# Substitutions in an antibody Fv against ISG20L2

The target was human interferon-stimulated 20 kDa exonuclease-like 2 (ISG20L2).

Target sequence: PRKMVAIDCEMVGTGPKGHVSSLARCSIVNYNGDVLYDEYILPPCHIVDYRTRWSGIRKQHMVNATPFKIARGQILKILTGKIVVGHAIHNDFKALQYFHPKSLTRDTSHIPPLNRKADCPENATMSLKHLTKKLLNRDIQVGKSGHSSVEDAQATMELYKLVEVEWEEHLARNPP

Starting heavy chain (HC) and light chain (LC), each numbered sequentially: VH: QVQLVQSGAEVKKPGASVKVSCKASGYTFTSYYMHWVRQAPGQGLEWVGWINPWSGDTFYAQKFRGRVTMTRDTSISTAYMELSRLRSDDTAVYYCARSGTYYYDSGSRFDPWGRGTLVTVSS VL: QAVLTQPPSVSGAPGQRVTISCTGSSSDIGAGYDVHWYQQLPGTAPKLLIYDNSNRPSGVPDRFSGSKSGTSASLAITGLQAEDEADYYCQSYDSSLEGWVFGGGTQLTVL

Predicted complex (target, then binder):
Amino acid sequence: PRKMVAIDCEMVGTGPKGHVSSLARCSIVNYNGDVLYDEYILPPCHIVDYRTRWSGIRKQHMVNATPFKIARGQILKILTGKIVVGHAIHNDFKALQYFHPKSLTRDTSHIPPLNRKADCPENATMSLKHLTKKLLNRDIQVGKSGHSSVEDAQATMELYKLVEVEWEEHLARNPP
Amino acid sequence: QVQLVQSGAEVKKPGASVKVSCKASGYTFTSYYMHWVRQAPGQGLEWVGWINPWSGDTFYAQKFRGRVTMTRDTSISTAYMELSRLRSDDTAVYYCARSGTYYYDSGSRFDPWGRGTLVTVSS
Amino acid sequence: QAVLTQPPSVSGAPGQRVTISCTGSSSDIGAGYDVHWYQQLPGTAPKLLIYDNSNRPSGVPDRFSGSKSGTSASLAITGLQAEDEADYYCQSYDSSLEGWVFGGGTQLTVL
Repeated sequence: PRKMVAIDCEMVGTGPKGHVSSLARCSIVNYNGDVLYDEYILPPCHIVDYRTRWSGIRKQHMVNATPFKIARGQILKILTGKIVVGHAIHNDFKALQYFHPKSLTRDTSHIPPLNRKADCPENATMSLKHLTKKLLNRDIQVGKSGHSSVEDAQATMELYKLVEVEWEEHLARNPP
Repeated sequence: QVQLVQSGAEVKKPGASVKVSCKASGYTFTSYYMHWVRQAPGQGLEWVGWINPWSGDTFYAQKFRGRVTMTRDTSISTAYMELSRLRSDDTAVYYCARSGTYYYDSGSRFDPWGRGTLVTVSS
Repeated sequence: QAVLTQPPSVSGAPGQRVTISCTGSSSDIGAGYDVHWYQQLPGTAPKLLIYDNSNRPSGVPDRFSGSKSGTSASLAITGLQAEDEADYYCQSYDSSLEGWVFGGGTQLTVL
């Protein structure tokens, strides 16, 4: 049986006007929420906007951060062959410049049964904060210090577990 | 309409270099990967590598590392592939092709393709 | 030398059904990566025929269909027509190579 992990990433702004989202932190947790990886990552390009209010990334985090190419190799080694759970996970994969197989990808922002449990429209894209509050009775991303990618990855895994049996059966009958 | 327009055919001697261009129109050039694929006469398709036009990052298939350089000029929405130290077995049609950067923006499929640029390497 | 294995040729009479197989490995199709198919008419660039295993782009007739199972994929063409005479390539992504990979191509002849 395949192992399952959850991933969450924080991005900073690079490129012209800080418009490009570049990976600056990545956290990966296992099924039980234990941290398998949590590193600050130095983008290969100049950081224009740390986006600290949302990312939690500050200049001091970059001083000893792992260079992107090295971090990417470490992360991909963890993800290979596993079911990877994330929220709006396409943003994480785009920042990693990586395609994970659709059949092994679970996106909690696009799971109709999860929305139904939260009394949300089945086809709506709901925020991780909203789903976590509604379904887990927890407040995440509190304050203005930025998000914790560990906290967000753990919440994402717990949300998936709420619908795991139903959704895995659905995917087995309706392969992506 | 989305188009990829490639530069014209080239004839080169062994040991020379060639630089092929691919001008994109009809879409946001920096939002998609650009790939290069070659096809020797009577042969199949062989992936050469990709460039992310936004960042300039590249990834080359192992066979071509050390001989290929992919670049782009975002001001004219044009990607380039340069192949050096040409050999006669580099004779091929070289295609550019677009793909998405993640599953929700066209995914990993190649669409569209340029019409190809014939590079002939002969003494 | 092709990473994905396709038969070099297939043939059929007008109106018949043909299938073209595409066999990969545990690091590409077997890892769950999607398969795309391209049609290359003589003297032209490849054109997207089937994407994400079984989807047809606008303009591709429904007599073209695709499927994927295990480490293999298949392209089926029913109601074979003369204009289907072309080369067909499957494509996927391979995680061990970290790159896009093609089949060796299949030449379809309409008899």

All structures and binding outcomes here were predicted by computer, not measured.

## HC p.Trp54Tyr and p.Thr101Tyr

The HC p.Trp54Tyr and p.Thr101Tyr variant was predicted to engage the target as poorly as the starting design did. It had a smaller aromatic ring in CDR-H2 and a new one in CDR-H3, but neither design could be placed reliably on the target. The starting design remained the parent sequence.

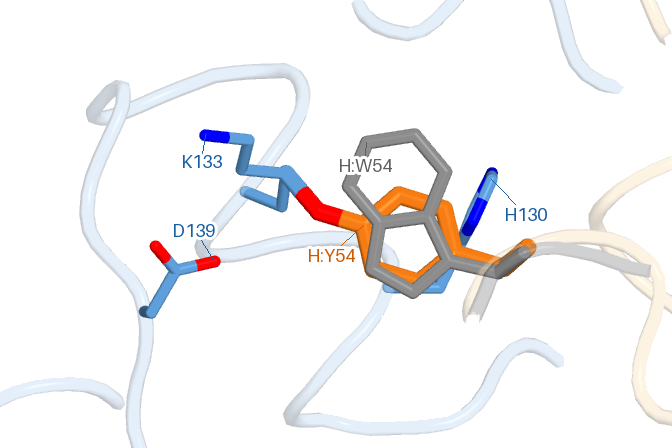
HC p.Trp54Tyr with the parent overlaid on the variant's pose, showing the old side chain in gray, the new in orange, and target His130, Lys133 and Asp139 in blue. Only one of the repeated predictions is pictured each time, with dashes for its possible hydrogen bonds; a bond that most other predictions lack is treated as absent in the text.

## HC p.Asp57Phe

In comparison to the parent sequence, the binder carrying HC p.Asp57Phe showed a large gain in predicted affinity. With aspartate at this CDR-H2 position, the antibody had no well-defined binding mode. With phenylalanine it acquired one, the new ring resting against target Phe68, Lys69 and Gln97.

A phenyl ring can cover both a neighboring aromatic and the hydrocarbon stem of a lysine, whereas a short carboxylate is costly to bury. That probably mattered more than any attraction between aspartate and target Lys69. The substitution was carried forward.

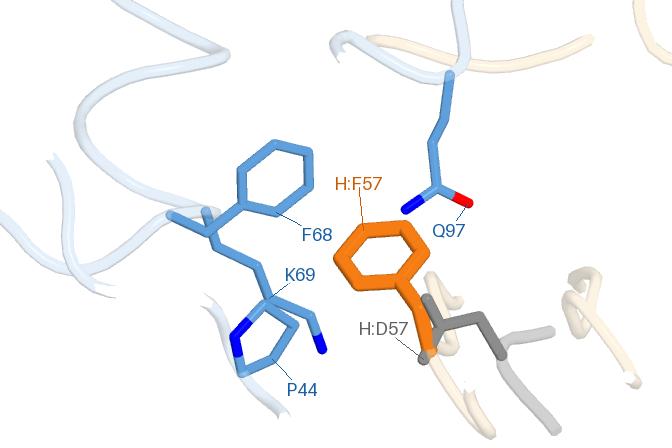
HC p.Asp57Phe with target Pro44, Phe68, Lys69 and Gln97.

## HC p.Trp54Tyr, p.Phe57Asp and p.Thr58Glu

According to the structural model, combining HC p.Trp54Tyr, p.Phe57Asp and p.Thr58Glu sharply decreased binding. In the parent's CDR-H2, Trp54 lay against target Val20, and the backbone of HC Thr58 hydrogen-bonded to target Lys69. The variant had no dependable placement and was dropped. Losing the HC Phe57 ring was the likeliest cause, although three residues changed together.

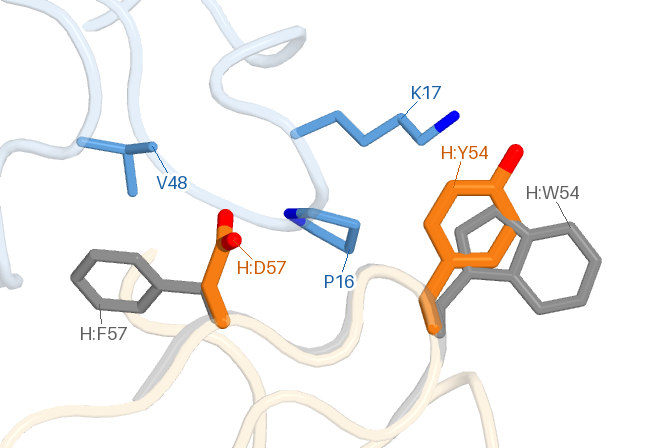
HC p.Phe57Asp and p.Trp54Tyr, parent overlaid on the variant's pose, with target Pro16, Lys17 and Val48.

## HC p.Trp54Tyr, p.Phe57Asp and p.Ser108His

Versus the parent sequence, the variant with HC p.Trp54Tyr, p.Phe57Asp and p.Ser108His was predicted to bind far worse. Ser108 in CDR-H3 had contacted target Phe99. Histidine could in principle stack on that ring, but the complex was too uncertain to tell, and the loss of HC Phe57 may have masked its effect. The parent was kept.

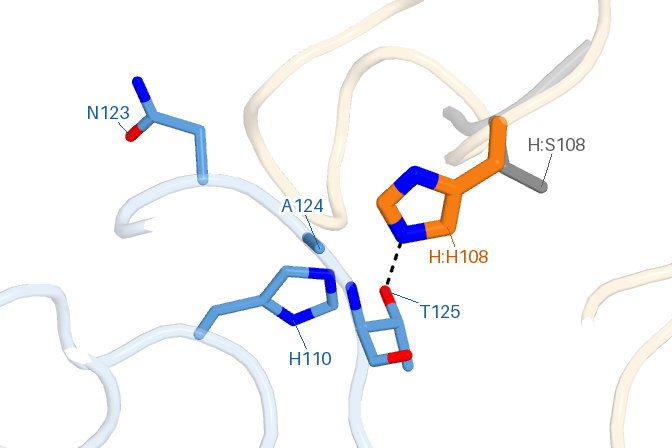
HC p.Ser108His, parent overlaid on the variant's pose, with target His110, Asn123, Ala124 and Thr125.

## HC p.Trp54Tyr and p.Phe57Gly

The HC p.Trp54Tyr and p.Phe57Gly variant engaged the target far less strongly in the model than the parent sequence did. It found no convincing orientation and was discarded. Glycine adds no charge but leaves nothing to cover target Phe68 and Lys69, suggesting that HC position 57 needed more than simply being rid of aspartate.

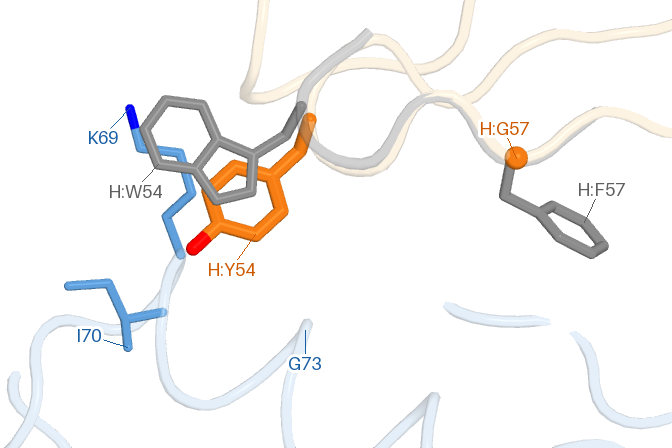
HC p.Phe57Gly and p.Trp54Tyr, parent overlaid on the variant's pose, with target Lys69, Ile70 and Gly73.

## HC p.Trp54Tyr, p.Phe57Asp and p.Gly100Tyr

Compared with the parent sequence, the binder carrying HC p.Trp54Tyr, p.Phe57Asp and p.Gly100Tyr showed a large loss of computed affinity. Gly100 in CDR-H3 had only grazed target Phe99. Tyrosine offered more surface there, yet this combination, again lacking HC Phe57, gave no trustworthy interface. The parent stayed unchanged.

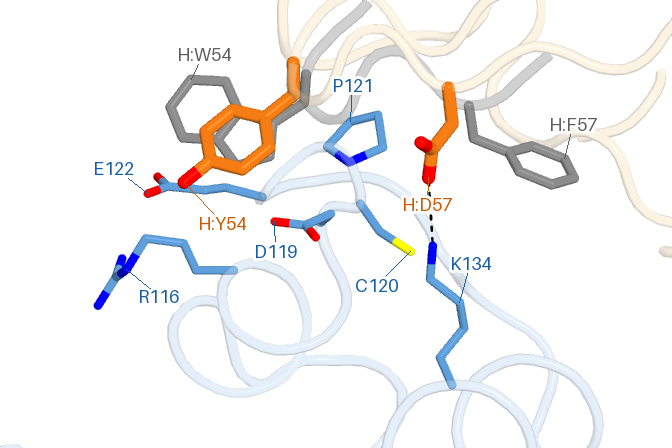
HC p.Trp54Tyr and p.Phe57Asp, parent overlaid on the variant's pose, with target Arg116, Asp119, Glu122 and Lys134.

## HC p.Ser108Pro and LC p.Ala31Leu

According to the model, HC p.Ser108Pro together with LC p.Ala31Leu greatly increased binding. Proline kept serine's contact with target Phe99 and may have stiffened CDR-H3 in a useful shape. In CDR-L1, alanine had skimmed target Arg2, Thr80, Gly81, Pro101 and Leu104. The longer leucine settled onto Gly81, where the lack of a side chain allows a close approach.

Elsewhere, HC Asn52 gained packing against target Gln97, HC Trp54 reached target Gly15, and HC Phe57 exchanged target Gln97 for Arg72. LC Tyr33 and Tyr93 lost their packing against target Tyr98. Neither substitution could be credited alone, and both entered the parent sequence.

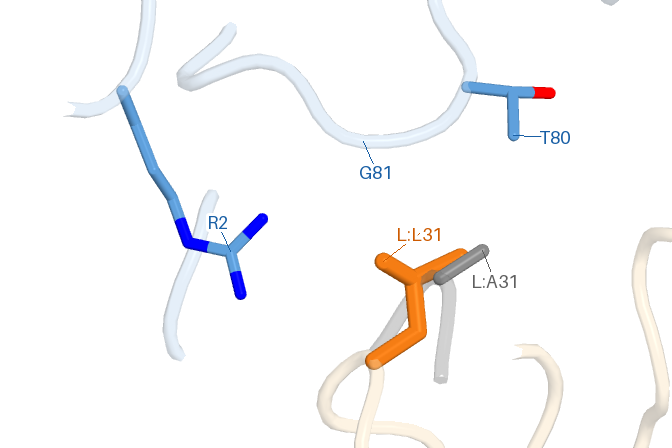
LC p.Ala31Leu with target Arg2, Thr80 and Gly81.

## HC p.Trp54Tyr and p.Phe57Asp with LC p.Ser95Thr

Versus the updated parent, the variant with HC p.Trp54Tyr, HC p.Phe57Asp and LC p.Ser95Thr was expected to bind far worse. HC Trp54 had covered target Thr14, Gly15, Val20 and Cys45, and HC Phe57 had covered target Phe68, Lys69 and Arg72. Ser95 in CDR-L3 had merely brushed target Thr80, so the HC changes more plausibly explained why the variant could not be positioned reliably. It was set aside.

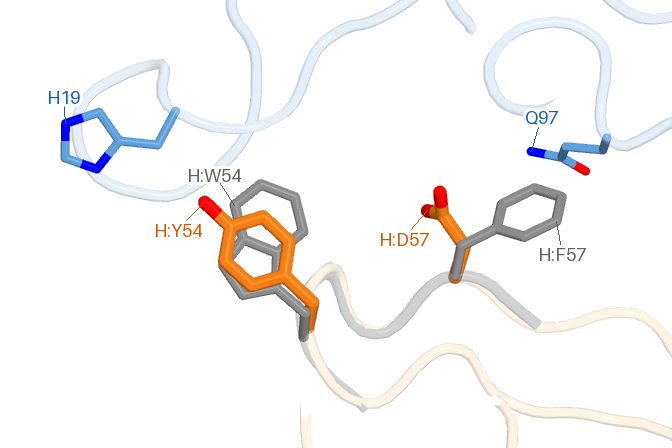
HC p.Trp54Tyr and p.Phe57Asp, parent overlaid on the variant's pose, with target His19 and Gln97.

## HC p.Trp54Tyr, p.Ser55Thr and p.Thr58Glu

The HC p.Trp54Tyr, p.Ser55Thr and p.Thr58Glu variant was predicted to engage the target about as strongly as the parent sequence did. HC Tyr54 kept target Gly15 and Val20 and traded Thr14 and Cys45 for Pro16. HC positions 55 and 58 had made only glancing contacts. Now Thr55 leaned on target Cys45, while HC Glu58 formed a salt bridge and a backbone hydrogen bond with target Lys69.

These contacts brought no net benefit, and the parent was retained. Still, HC Tyr54 was tolerated here, which pointed to position 57 as the source of the earlier losses.

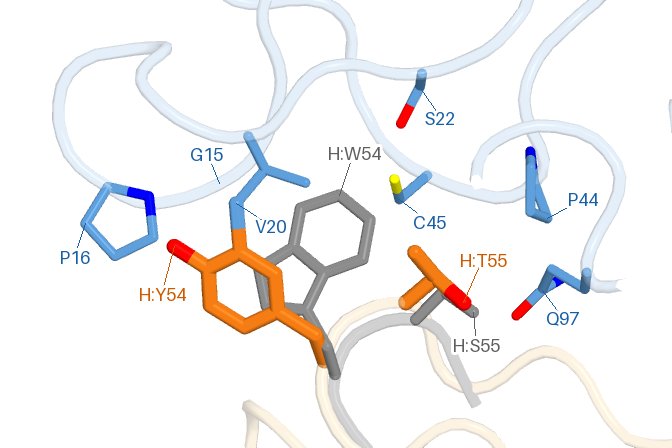
HC p.Trp54Tyr and p.Ser55Thr with target Gly15, Pro16, Val20 and Cys45.

## HC p.Ser31Asp, p.Trp54Tyr and p.Phe57Asp

In comparison to the parent sequence, the binder carrying HC p.Ser31Asp, p.Trp54Tyr and p.Phe57Asp showed a steep loss of predicted affinity. Ser31 in CDR-H1 had no consistent target contact to lose, so removal of the HC Phe57 ring was again the main suspect. No clear binding mode emerged, and the variant was dropped.

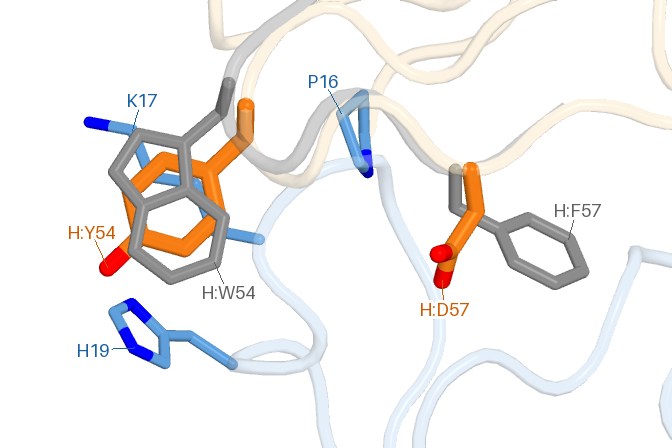
HC p.Trp54Tyr and p.Phe57Asp, parent overlaid on the variant's pose, with target Pro16, Lys17 and His19.

## HC p.Trp54Tyr, p.Ser55Ile and p.Phe57Asp

In the structural model, HC p.Trp54Tyr, p.Ser55Ile and p.Phe57Asp together greatly decreased binding. This time the contacts could be read. HC Tyr54 met target Pro16 and Val20, and HC Ile55 also reached Val20, replacing serine's faint contacts with target Pro44, Cys45 and Gln97.

HC Asp57 hydrogen-bonded to target Gln97 instead of covering Phe68, Lys69 and Arg72. HC Tyr33 and Asn52 lost their hold on that glutamine, while LC Tyr33 gained a hydrogen bond to the target Phe99 backbone. The new polar contacts apparently could not replace the lost packing, and the parent stood.

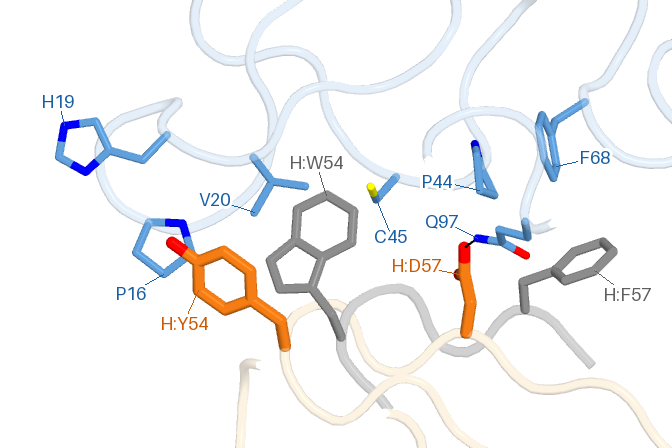
HC p.Trp54Tyr and p.Phe57Asp with target Pro16, Val20, Phe68 and Gln97.

## LC p.Asp34Glu

Versus the parent sequence, the LC p.Asp34Glu variant was predicted to bind better. Aspartate in CDR-L1 had formed a salt bridge with target Lys102. Glutamate, one methylene longer, instead lay along that lysine and hydrogen-bonded to its backbone. With charge unchanged, reach was the probable advantage.

LC Tyr33 also regained its packing against target Tyr98, although HC Tyr103 lost contact with target Phe99 and a hydrogen bond to the target His100 backbone. The substitution was carried forward.

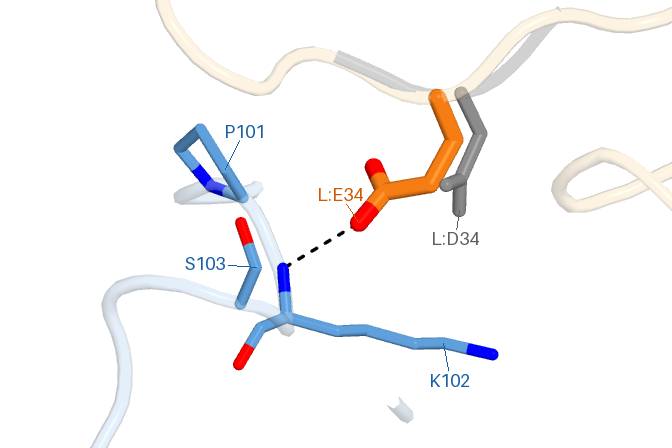
LC p.Asp34Glu with target Pro101, Lys102 and Ser103.

## HC p.Tyr102Ser

The HC p.Tyr102Ser variant engaged the target about as strongly in the model as the parent sequence did. This CDR-H3 tyrosine had lain across target His90, Asn91 and Lys94, hydrogen-bonding to Asn91. Serine only just reached target Lys94 and Phe99, and HC Tyr103 lost target His90.

New packing elsewhere may have compensated: HC Tyr33, Phe57 and Thr101 picked up target Phe99, Gln97 and Lys94, respectively. The parent kept its tyrosine.

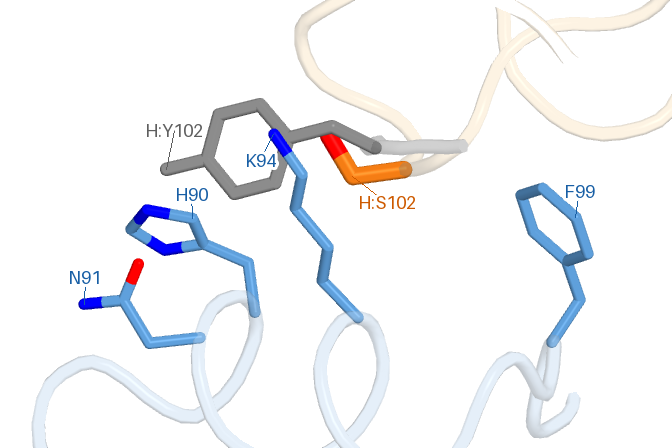
HC p.Tyr102Ser with target His90, Asn91, Lys94 and Phe99.

## HC p.Tyr102Ile

Compared with the parent sequence, the binder carrying HC p.Tyr102Ile showed a large loss of predicted affinity. Isoleucine made no lasting target contact. HC Tyr103 came away from target His90 and Lys102, and HC Phe57 from target Arg72. In return, HC Thr101 met target Phe99, and HC Tyr33 and the HC Tyr104 backbone hydrogen-bonded to target Gln97 and His90, respectively.

Because serine was tolerated, losing the ring could not explain this alone. The hydrophobic, β-branched isoleucine may have distorted the loop. It was not adopted.

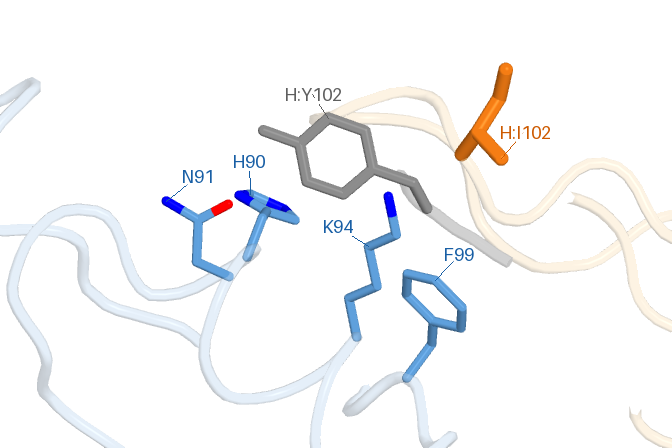
HC p.Tyr102Ile with target His90, Asn91, Lys94 and Phe99.

## The resulting design and what the target wants

The best design carried HC p.Asp57Phe, HC p.Ser108Pro, LC p.Ala31Leu and LC p.Asp34Glu. It had a confidently modelled interface and was predicted to bind far better than the starting design.

Final sequence: VH: QVQLVQSGAEVKKPGASVKVSCKASGYTFTSYYMHWVRQAPGQGLEWVGWINPWSGFTFYAQKFRGRVTMTRDTSISTAYMELSRLRSDDTAVYYCARSGTYYYDSGPRFDPWGRGTLVTVSS VL: QAVLTQPPSVSGAPGQRVTISCTGSSSDIGLGYEVHWYQQLPGTAPKLLIYDNSNRPSGVPDRFSGSKSGTSASLAITGLQAEDEADYYCQSYDSSLEGWVFGGGTQLTVL

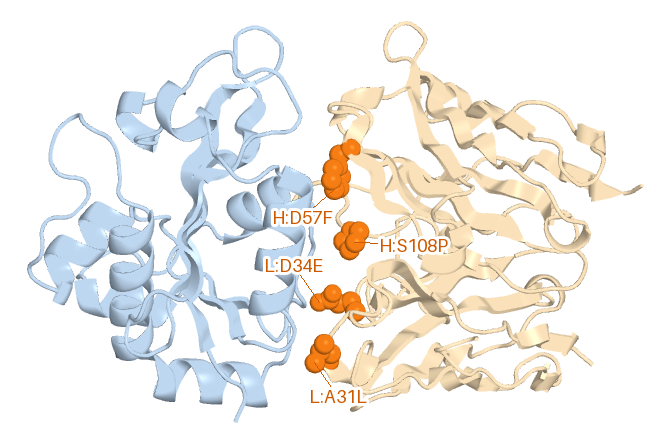
The final complex, with the target in pale blue, the binder in pale orange and the substituted side chains as orange spheres.

Above all, the predictions favored phenylalanine at HC 57, against target Phe68, Lys69 and Arg72. Nearby, an aromatic at HC 54 covered target Gly15 and Val20, while HC Tyr33, Trp50 and Asn52 surrounded target Gln97. Tyrosines at HC 102 to 104 gathered around target His90.

They also favored glutamate's reach at LC 34, beside target Lys102, which formed a salt bridge with LC Asp52. LC Tyr33 supplied a ring against target Tyr98 and Pro101. Proline at HC 108 and leucine at LC 31 were favored as a pair, meeting target Phe99 and Gly81.

The predictions argued against aspartate, and probably glycine, at HC 57, and against isoleucine at HC 102, where tyrosine or serine served about equally. Extra hydrogen bonds or salt bridges did not by themselves signal better predicted binding.